# Editing a nanobody against a Moorella PIN domain protein

The target is a PIN domain protein from Moorella.

Target sequence: MDAVVDASAILCAYFPDELSSKAKKLMLDYALGRTNLFGPRLLALELINACLVASRRRRINDEVFIKTAKEITALQIAWIDVEQEAERIFSLSRKYQISAYDTAYIAAAQIKGCELFTADQRLHNAVKKDLKFVRLLSEYP

Starting nanobody, numbered sequentially like the target: QVQLQESGGGLVQAGGSLRLSCAVSGIPSDDFMMYWYRQAPGKQRELVAIILGLNLQLYADSAKGRFTISRDNTKNTVYLQMDNLKPEDTAVYYCNARKRTDNYWGQGTQVTVSS

Co-folded model of the target and the binder:
């Protein structure tokens, strides 16, 4: 299946104090070729930043952080260009009171015609009544 | 030249344990995603376990709770600890290393579990 993912969904598989069996199931399906991962290019930088934040909180060795960031950014994520979608991003961001960065993931999912999986409860709550394709990672099949 | 050499296979009674080793030469194993696959006679090769990055171990449903993948970077070696073995685990086990365009396979090691 095709899925757009945000950084929260991927990072739940990599860091032990994050959930969940669903994030690991998603990554297993990706590794088996059963699920293709999509995202806006912004995702690559968000993944690096999340590794940096986790490193600071755990006070782990810089070498461990660098290797993890290299491996996460080597994932074969297909990029969806959203820079032509300024009107869509602006409208959805205003309607749901979310950032353009959050909306970039929604726009990518609309363009690709697939679901967005997120571990961000705030994002899901903001859009769930209208945008059924925005799913919690806990709902991953 | 890159080589992946599996070892540690053999004959074991059901309920027993084996530890498979994948000795890696020519590349640093910690720069690669490392996989264990198996293939039973007449069946397609199937995933057993993956070690992704430093901290992420993923298992097929058939392996969860019984098998453990690990890495020893000082020996450039990846392990598969197999506990509570069942006759259904009888197969040739293959080590696989992947990084972007690079994809390397070992020759395999036979595991036979008798009832």
């Amino acid at each position: 299946m095709d899925a757009v993912v945000d950084a929260s969904a991927i990072l739940c598989a990599y860091f032990p104090d994050e959930l969940s069996s669903k994030a690991k199931k998603l990554m297993l399906d990706y590794a088996l070729g059963r699920t293709n991962l999509f995202g806006p290019r912004l995702l690559a930088l968000e993944l690096i930043n999340a590794c940096l934040v986790a490193s600071r909180r755990r006070r782990i060795n810089d070498e461990v952080f660098i290797k993890t960031a290299k491996e996460i950014t080597a994932l074969q994520i297909a990029w969806i260009d959203v820079e032509q979608e300024a009107e869509r991003i602006f409208s959805l961001s205003r309607k749901y009171q979310i950032s353009a960065y959050d909306t970039a993931y929604i726009a990518a999912a609309q363009i690709k015609g697939c679901e967005l999986f997120t571990a961000d409860q705030r994002l899901h709550n903001a859009v769930k009544k209208d945008l059924k394709f925005v799913r919690l990672l806990s709902e991953y099949p | 030249q890159v080589q992946l050499q599996e070892s540690g296979g053999g004959l074991v009674q059901a309920g027993g344990s084996l530890r498979l080793s994948c000795a890696v030469s020519g590349i640093p194993s910690d720069d690669f995603m490392m996989y264990w696959y198996r293939q039973a006679p007449g069946k397609q090769r199937e995933l057993v376990a993956i070690i992704l990055g430093l901290n992420l171990q993923l298992y097929a449903d058939s392996a969860k709770g019984r098998f453990t993948i690990s890495r020893d970077n000082t020996k450039n070696t990846v392990y598969l600890q197999m506990d509570n073995l069942k006759p259904e685990d009888t197969a040739v086990y293959y080590c696989n290393a992947r990084k972007r365009t690079d994809n390397y396979w070992g020759q395999g090691t036979q595991v036979t579990v008798s009832s």

All structures and outcomes here are computed predictions, not measurements.

## L52I

Binder L52, in CDR2, grazes target Y14 and E71. Is the predicted effect of L52I on affinity positive, negative, or null?

Result: Positive, and this mutant becomes the working design. I52 brushes target Y14 and L75, while binder N55 gains a hydrogen bond to target T68 and binder L56 reaches target M27. Isoleucine's branching may help seat the loop.

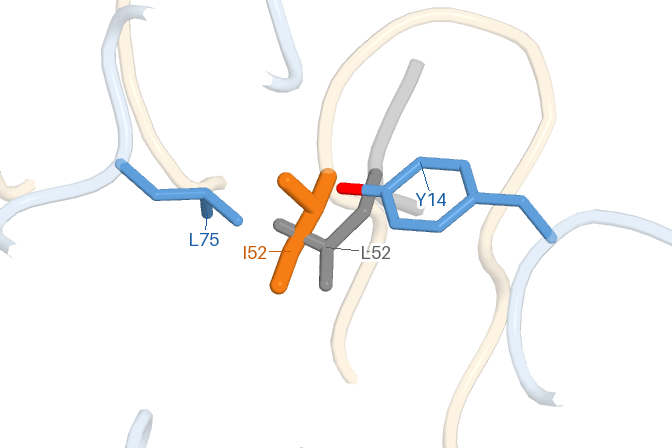
L52I beside target Y14 and L75, with the old side chain gray, the new one orange and target residues blue. Throughout, dashed lines are the polar contacts of just the one model drawn; some don't hold up in repeat predictions, and the text doesn't count them.

## D30Y/I52T/Y59L

Binder D30, in CDR1, forms a salt bridge with target K67. In CDR2, I52 skims target Y14 and L75, and Y59 target L28. Does D30Y/I52T/Y59L improve predicted binding over the working design?

Result: No, it declines sharply. The mutant cannot be placed reliably on the target. Losing the charge pair or isoleucine's hydrophobic bulk could contribute.

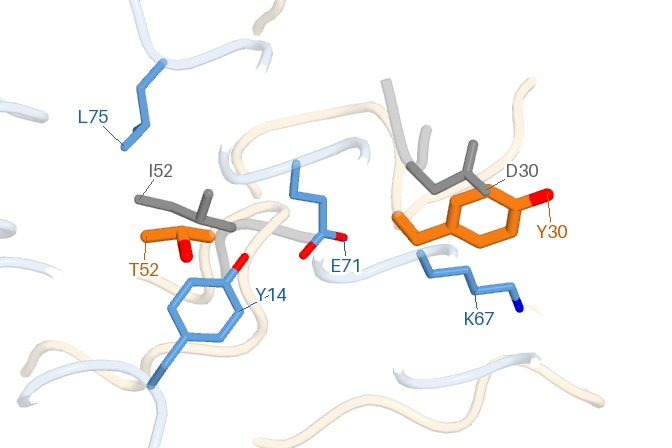
I52T and D30Y with target Y14, K67, E71 and L75.

## D30T/I50R

Binder D30 pairs with target K67, and I50, in CDR2, rests against target A31. Would ordering D30T/I50R be expected to give a better binder?

Result: No, a far worse one is predicted, with no dependable pose. Arginine may be too long and charged for this nonpolar patch, though the salt-bridging aspartate also goes.

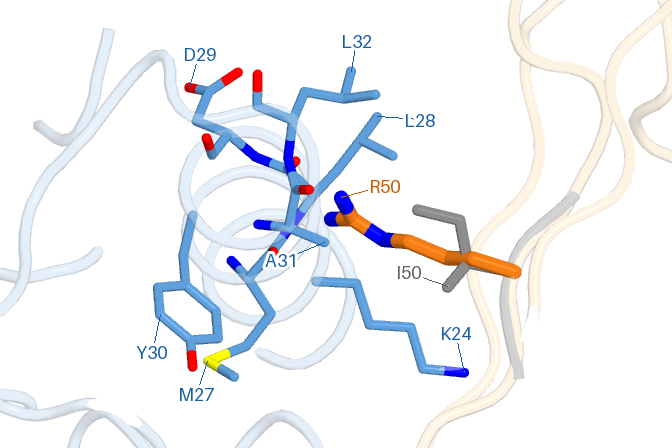
I50R laid onto the earlier design's pose, near target L28, A31 and L32.

## L54F/L58M

In CDR2, binder L54 lies against target K67 and hydrogen-bonds through its backbone to target E71. L58 nestles among target K24, M27 and L28. Does the modelled L54F/L58M mutant hold on as well as before?

Result: No, it is predicted to hold far less well, and its placement is uncertain. Leucine's shape may matter at either site.

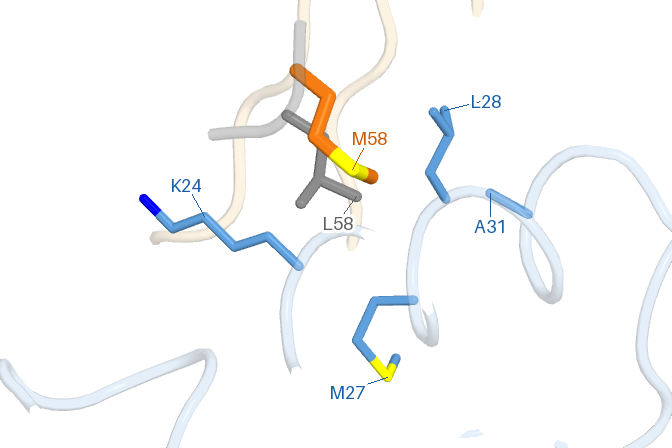
L58M with target K24, M27, L28 and A31.

## L56V/L58F

Binder L56, in CDR2, contacts target A13, Y14, K24 and M27, while L58 meets target K24, M27 and L28. Briefly: L56V/L58F and predicted binding?

Result: Greatly impaired. F58 keeps leucine's partners, but V56 retains only target Y14, and binder N55 loses its bond to target T68. Valine is probably too short to fill the space.

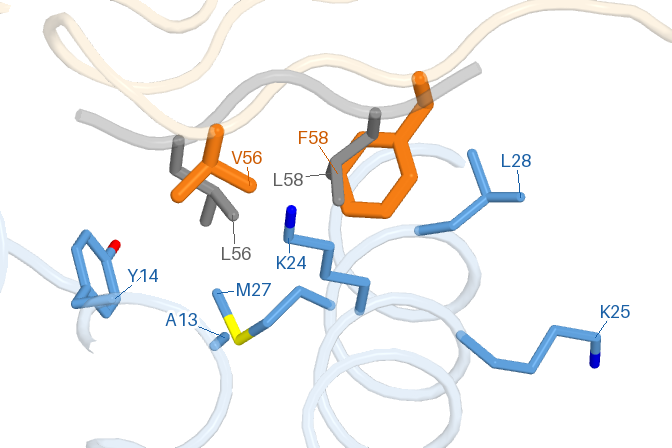
L56V and L58F with target A13, Y14, K24, M27 and L28.

## R100G/T101S

In CDR3, binder R100 leans on target Q76, and T101 has no lasting contact. Does R100G/T101S make the modelled binder less sticky?

Result: No, it is predicted to be about equally sticky, and the edits are not kept. G100 only grazes target Q76, suggesting that the arginine's contact is worth little.

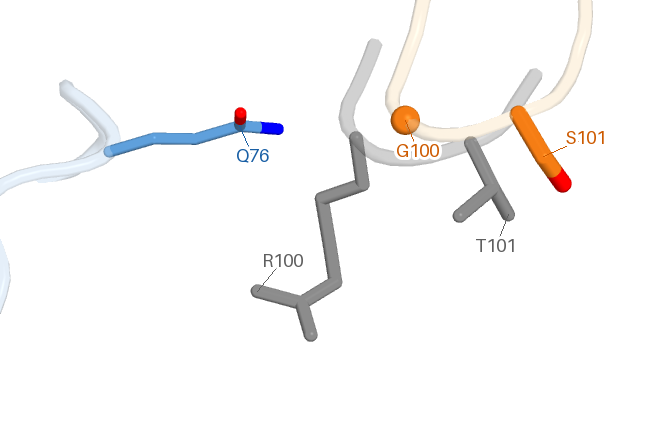
R100G and T101S near target Q76.

## D30G/L56Y

Binder D30 pairs with target K67, and L56 sits among target A13, Y14, K24 and M27. Is the computed effect of D30G/L56Y on affinity positive, negative, or null?

Result: Negative. Y56 hydrogen-bonds to the backbone of target A13 and keeps leucine's partners except target K24. The salt bridge disappears, as does binder N55's bond to target T68. The new bond apparently cannot repay these losses.

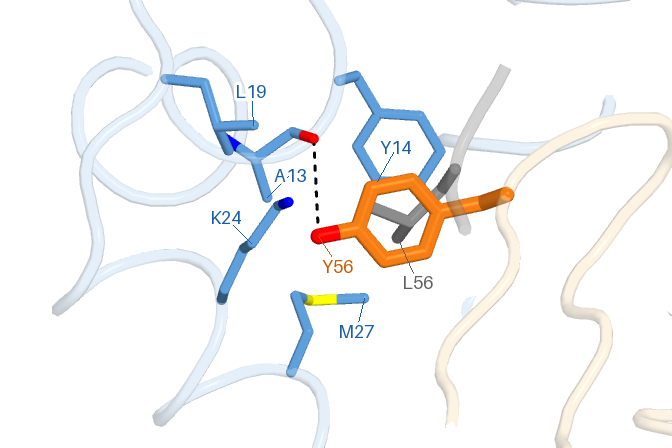
L56Y with target A13, Y14, K24 and M27.

## D30L/I52F

Binder D30 offsets the charge of target K67, and I52 lightly touches target Y14 and L75. Compared with the working design, does D30L/I52F improve predicted binding?

Result: No, it declines. F52 presses on target L75, but L30 finds no stable partner and binder L56 loses target M27. The ring may displace the loop, or the missing salt bridge may be responsible.

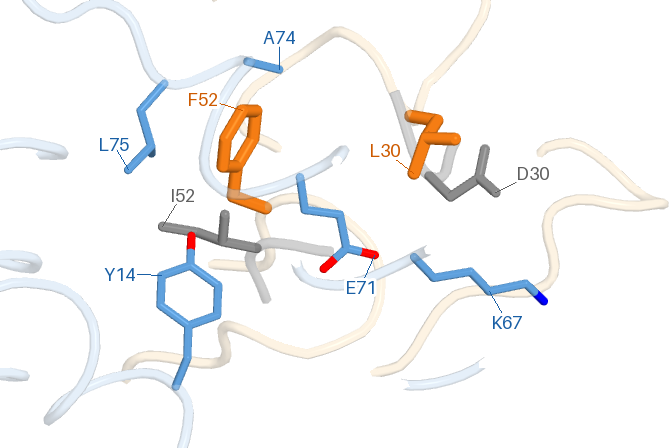
I52F and D30L with target Y14, K67 and L75.

## D30H/L56V

Binder D30 bridges to target K67, while L56 spans target A13, Y14, K24 and M27. Would D30H/L56V be expected to give a better binder?

Result: No, the prediction is far worse. H30 makes no lasting contact, and V56 again reaches only target Y14. The repeat supports a need for leucine's reach, although L56V is never tested alone.

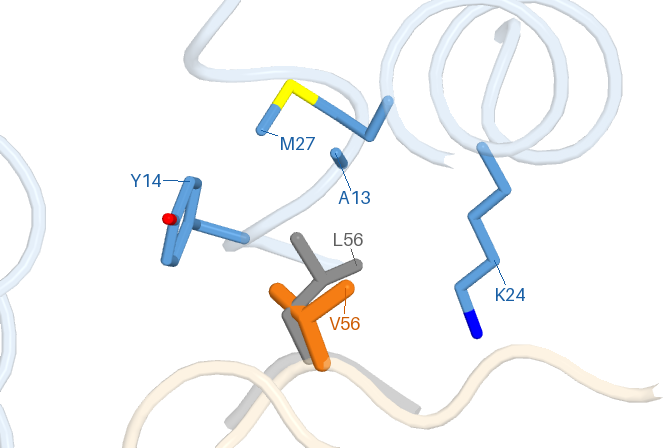
L56V with target A13, Y14, K24 and M27.

## Y35V/L56W

Binder Y35, in CDR1, rests on target A31 and hydrogen-bonds to its backbone. L56 occupies the patch around target Y14 and M27. Does the modelled Y35V/L56W mutant still hold on as well?

Result: No, its predicted hold is much weaker, and no trustworthy pose emerges. Tryptophan may overfill leucine's site, but the edits cannot be separated.

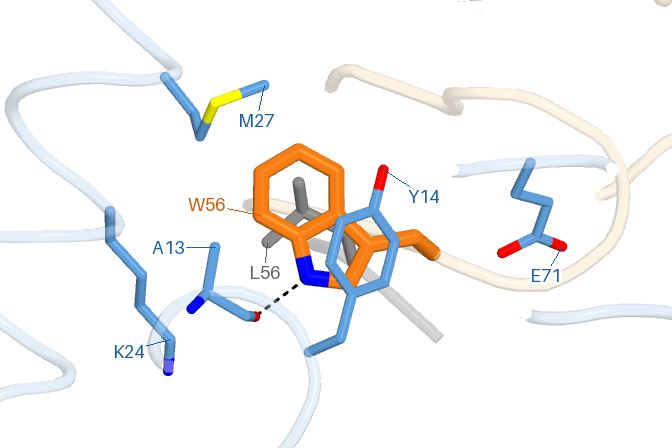
L56W with target A13, Y14, K24, M27 and E71.

## D31Y

Binder D31, in CDR1, has no steady partner on the target. Briefly: D31Y and predicted binding?

Result: Essentially no effect, so the working design stands. Y31 also makes no consistent contact, which probably explains the tolerance.

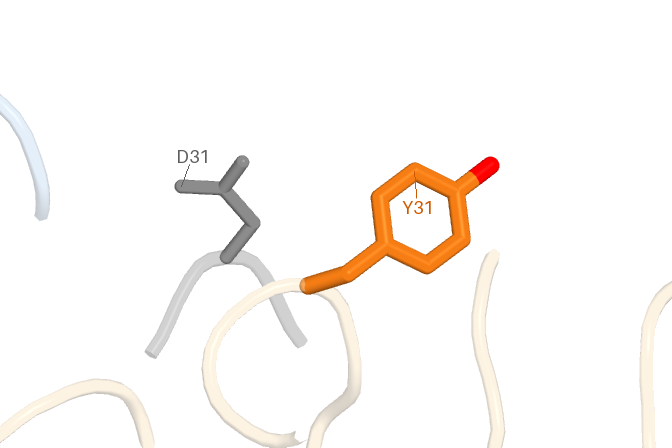
D31Y, with no target residue close enough to draw.

## R100Q

Binder R100 touches target Q76. With R100Q, is the binder expected to become less sticky?

Result: No, predicted stickiness is about equal, and the edit is dropped. Q100 keeps the contact, so positive charge seems unnecessary here.

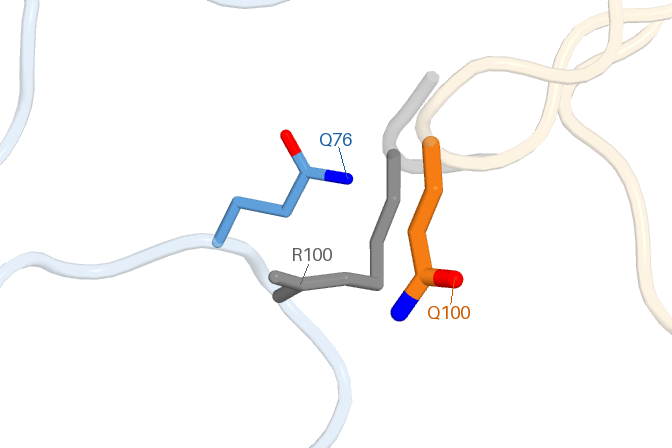
R100Q beside target Q76.

## Y35D

Binder Y35 packs against and hydrogen-bonds to target A31. Is the predicted effect of Y35D on affinity positive, negative, or null?

Result: Roughly null, and Y35 stays. D35 loses touch with the target, but binder R98 gains a hydrogen bond to the backbone of target A31, possibly compensating.

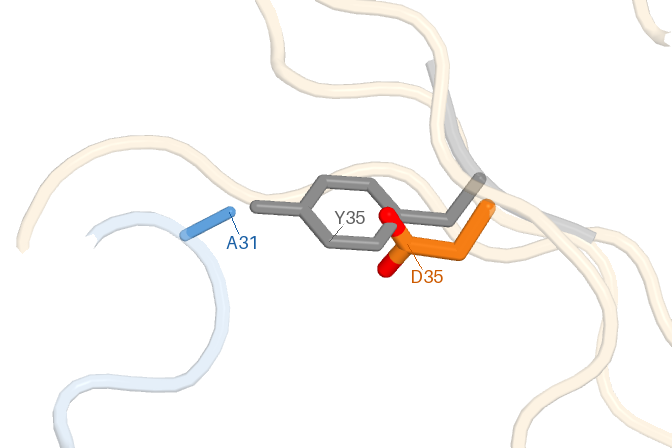
Y35D beside target A31.

## L54S/N55F

Binder L54 leans on target K67, with a backbone hydrogen bond to target E71. Its CDR2 neighbour N55 hydrogen-bonds to target T68. Does L54S/N55F improve predicted binding over the working design?

Result: Yes, it improves, and both edits are carried forward. S54 keeps the backbone bond and adds hydrogen bonds to target K67 and E71. F55 covers target V64, K67, T68 and E71. Serine plausibly suits the charged side-chain tips while the ring buries this helix's nonpolar surface, but neither edit is isolated.

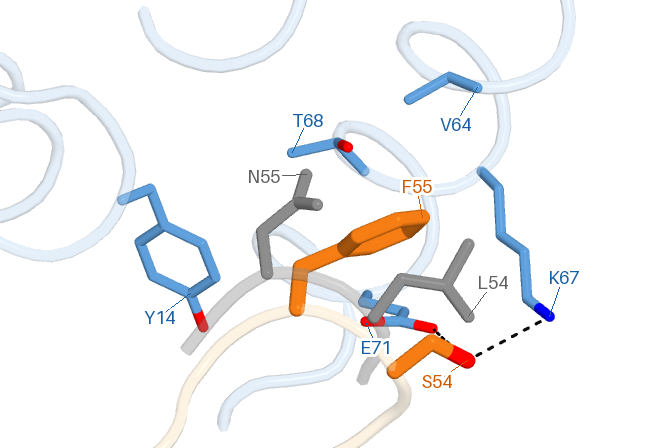
L54S and N55F with target V64, K67, T68 and E71.

## D31Y/F32D

Neither D31 nor F32, in the binder's CDR1, consistently touches the target. Would ordering D31Y/F32D be expected to give a better binder?

Result: Yes, a better one is predicted, and it becomes the working design. Neither new residue makes a steady contact, though binder I52 now meets target Y30. Direct contacts do not explain the gain. D31Y alone is neutral in an earlier design, so F32D or the combination may act by reshaping the loop.

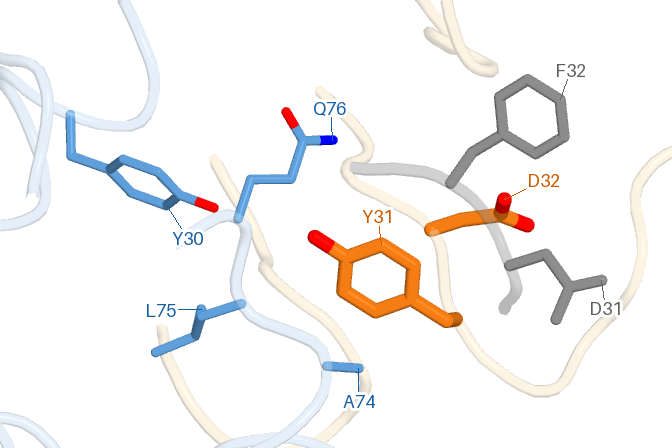
D31Y and F32D with target Y30, A74, L75 and Q76.

## D30E/F55L/R100G

Binder D30 and R100 now lack stable target contacts, while F55 covers target V64, K67, T68 and E71. Does the modelled D30E/F55L/R100G mutant hold on as well as before?

Result: Yes, it is predicted to hold even better, and the edits are kept. L55 trades target V64 for Y14 and adds a backbone hydrogen bond to target E71. E30 and G100 have no steady partners, so a better fit of leucine is the likeliest explanation, though unproven.

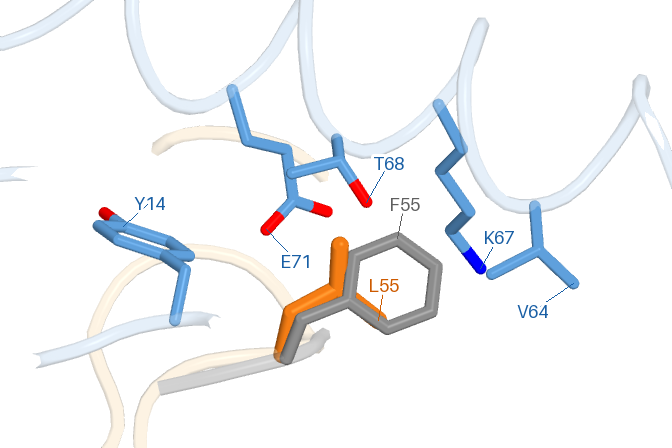
F55L with target Y14, V64, K67, T68 and E71.

## The final design

The best design carries D30E/D31Y/F32D/L52I/L54S/N55L/R100G. It is predicted to bind far better than the start, with a confidently modelled interface.

Final sequence: QVQLQESGGGLVQAGGSLRLSCAVSGIPSEYDMMYWYRQAPGKQRELVAIIIGSLLQLYADSAKGRFTISRDNTKNTVYLQMDNLKPEDTAVYYCNARKGTDNYWGQGTQVTVSS

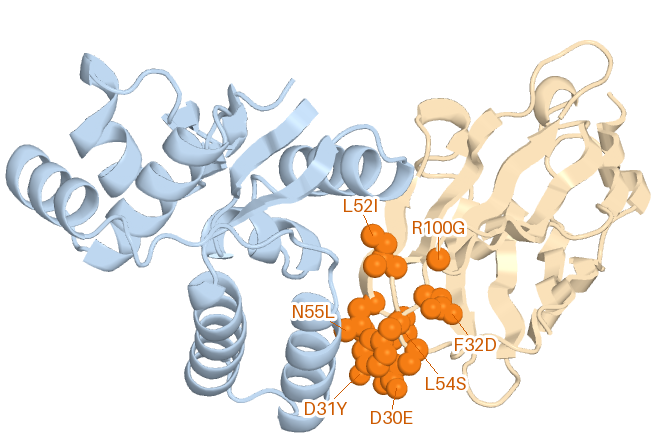
The final complex, with the target pale blue, the binder pale orange and side chains that differ from the start as orange spheres.

## What this target wants

The predictions favor a largely aliphatic CDR2 against the target's helices. Binder L56 and L58 cover target A13, Y14, K24, M27 and L28. A small polar residue at binder position 54, paired with a hydrophobic one at 55, suits target K67, T68 and E71.

Hydrophobic binder residues M33, L47, I50 and I52 cover target L28 and Y30 through L32, and binder Y35 adds an apparently replaceable hydrogen bond. In the final model, binder Y31 also lies against target K70, E71 and A74. Binder position 100 is tolerant.

The predictions argue against shrinking or enlarging binder L56, replacing L58, putting arginine at 50, or putting threonine or phenylalanine at 52. Every mutant lacking an acidic residue at 30 also fares worse, although the final design has no salt bridge there. Each of these cautions rests on combined edits.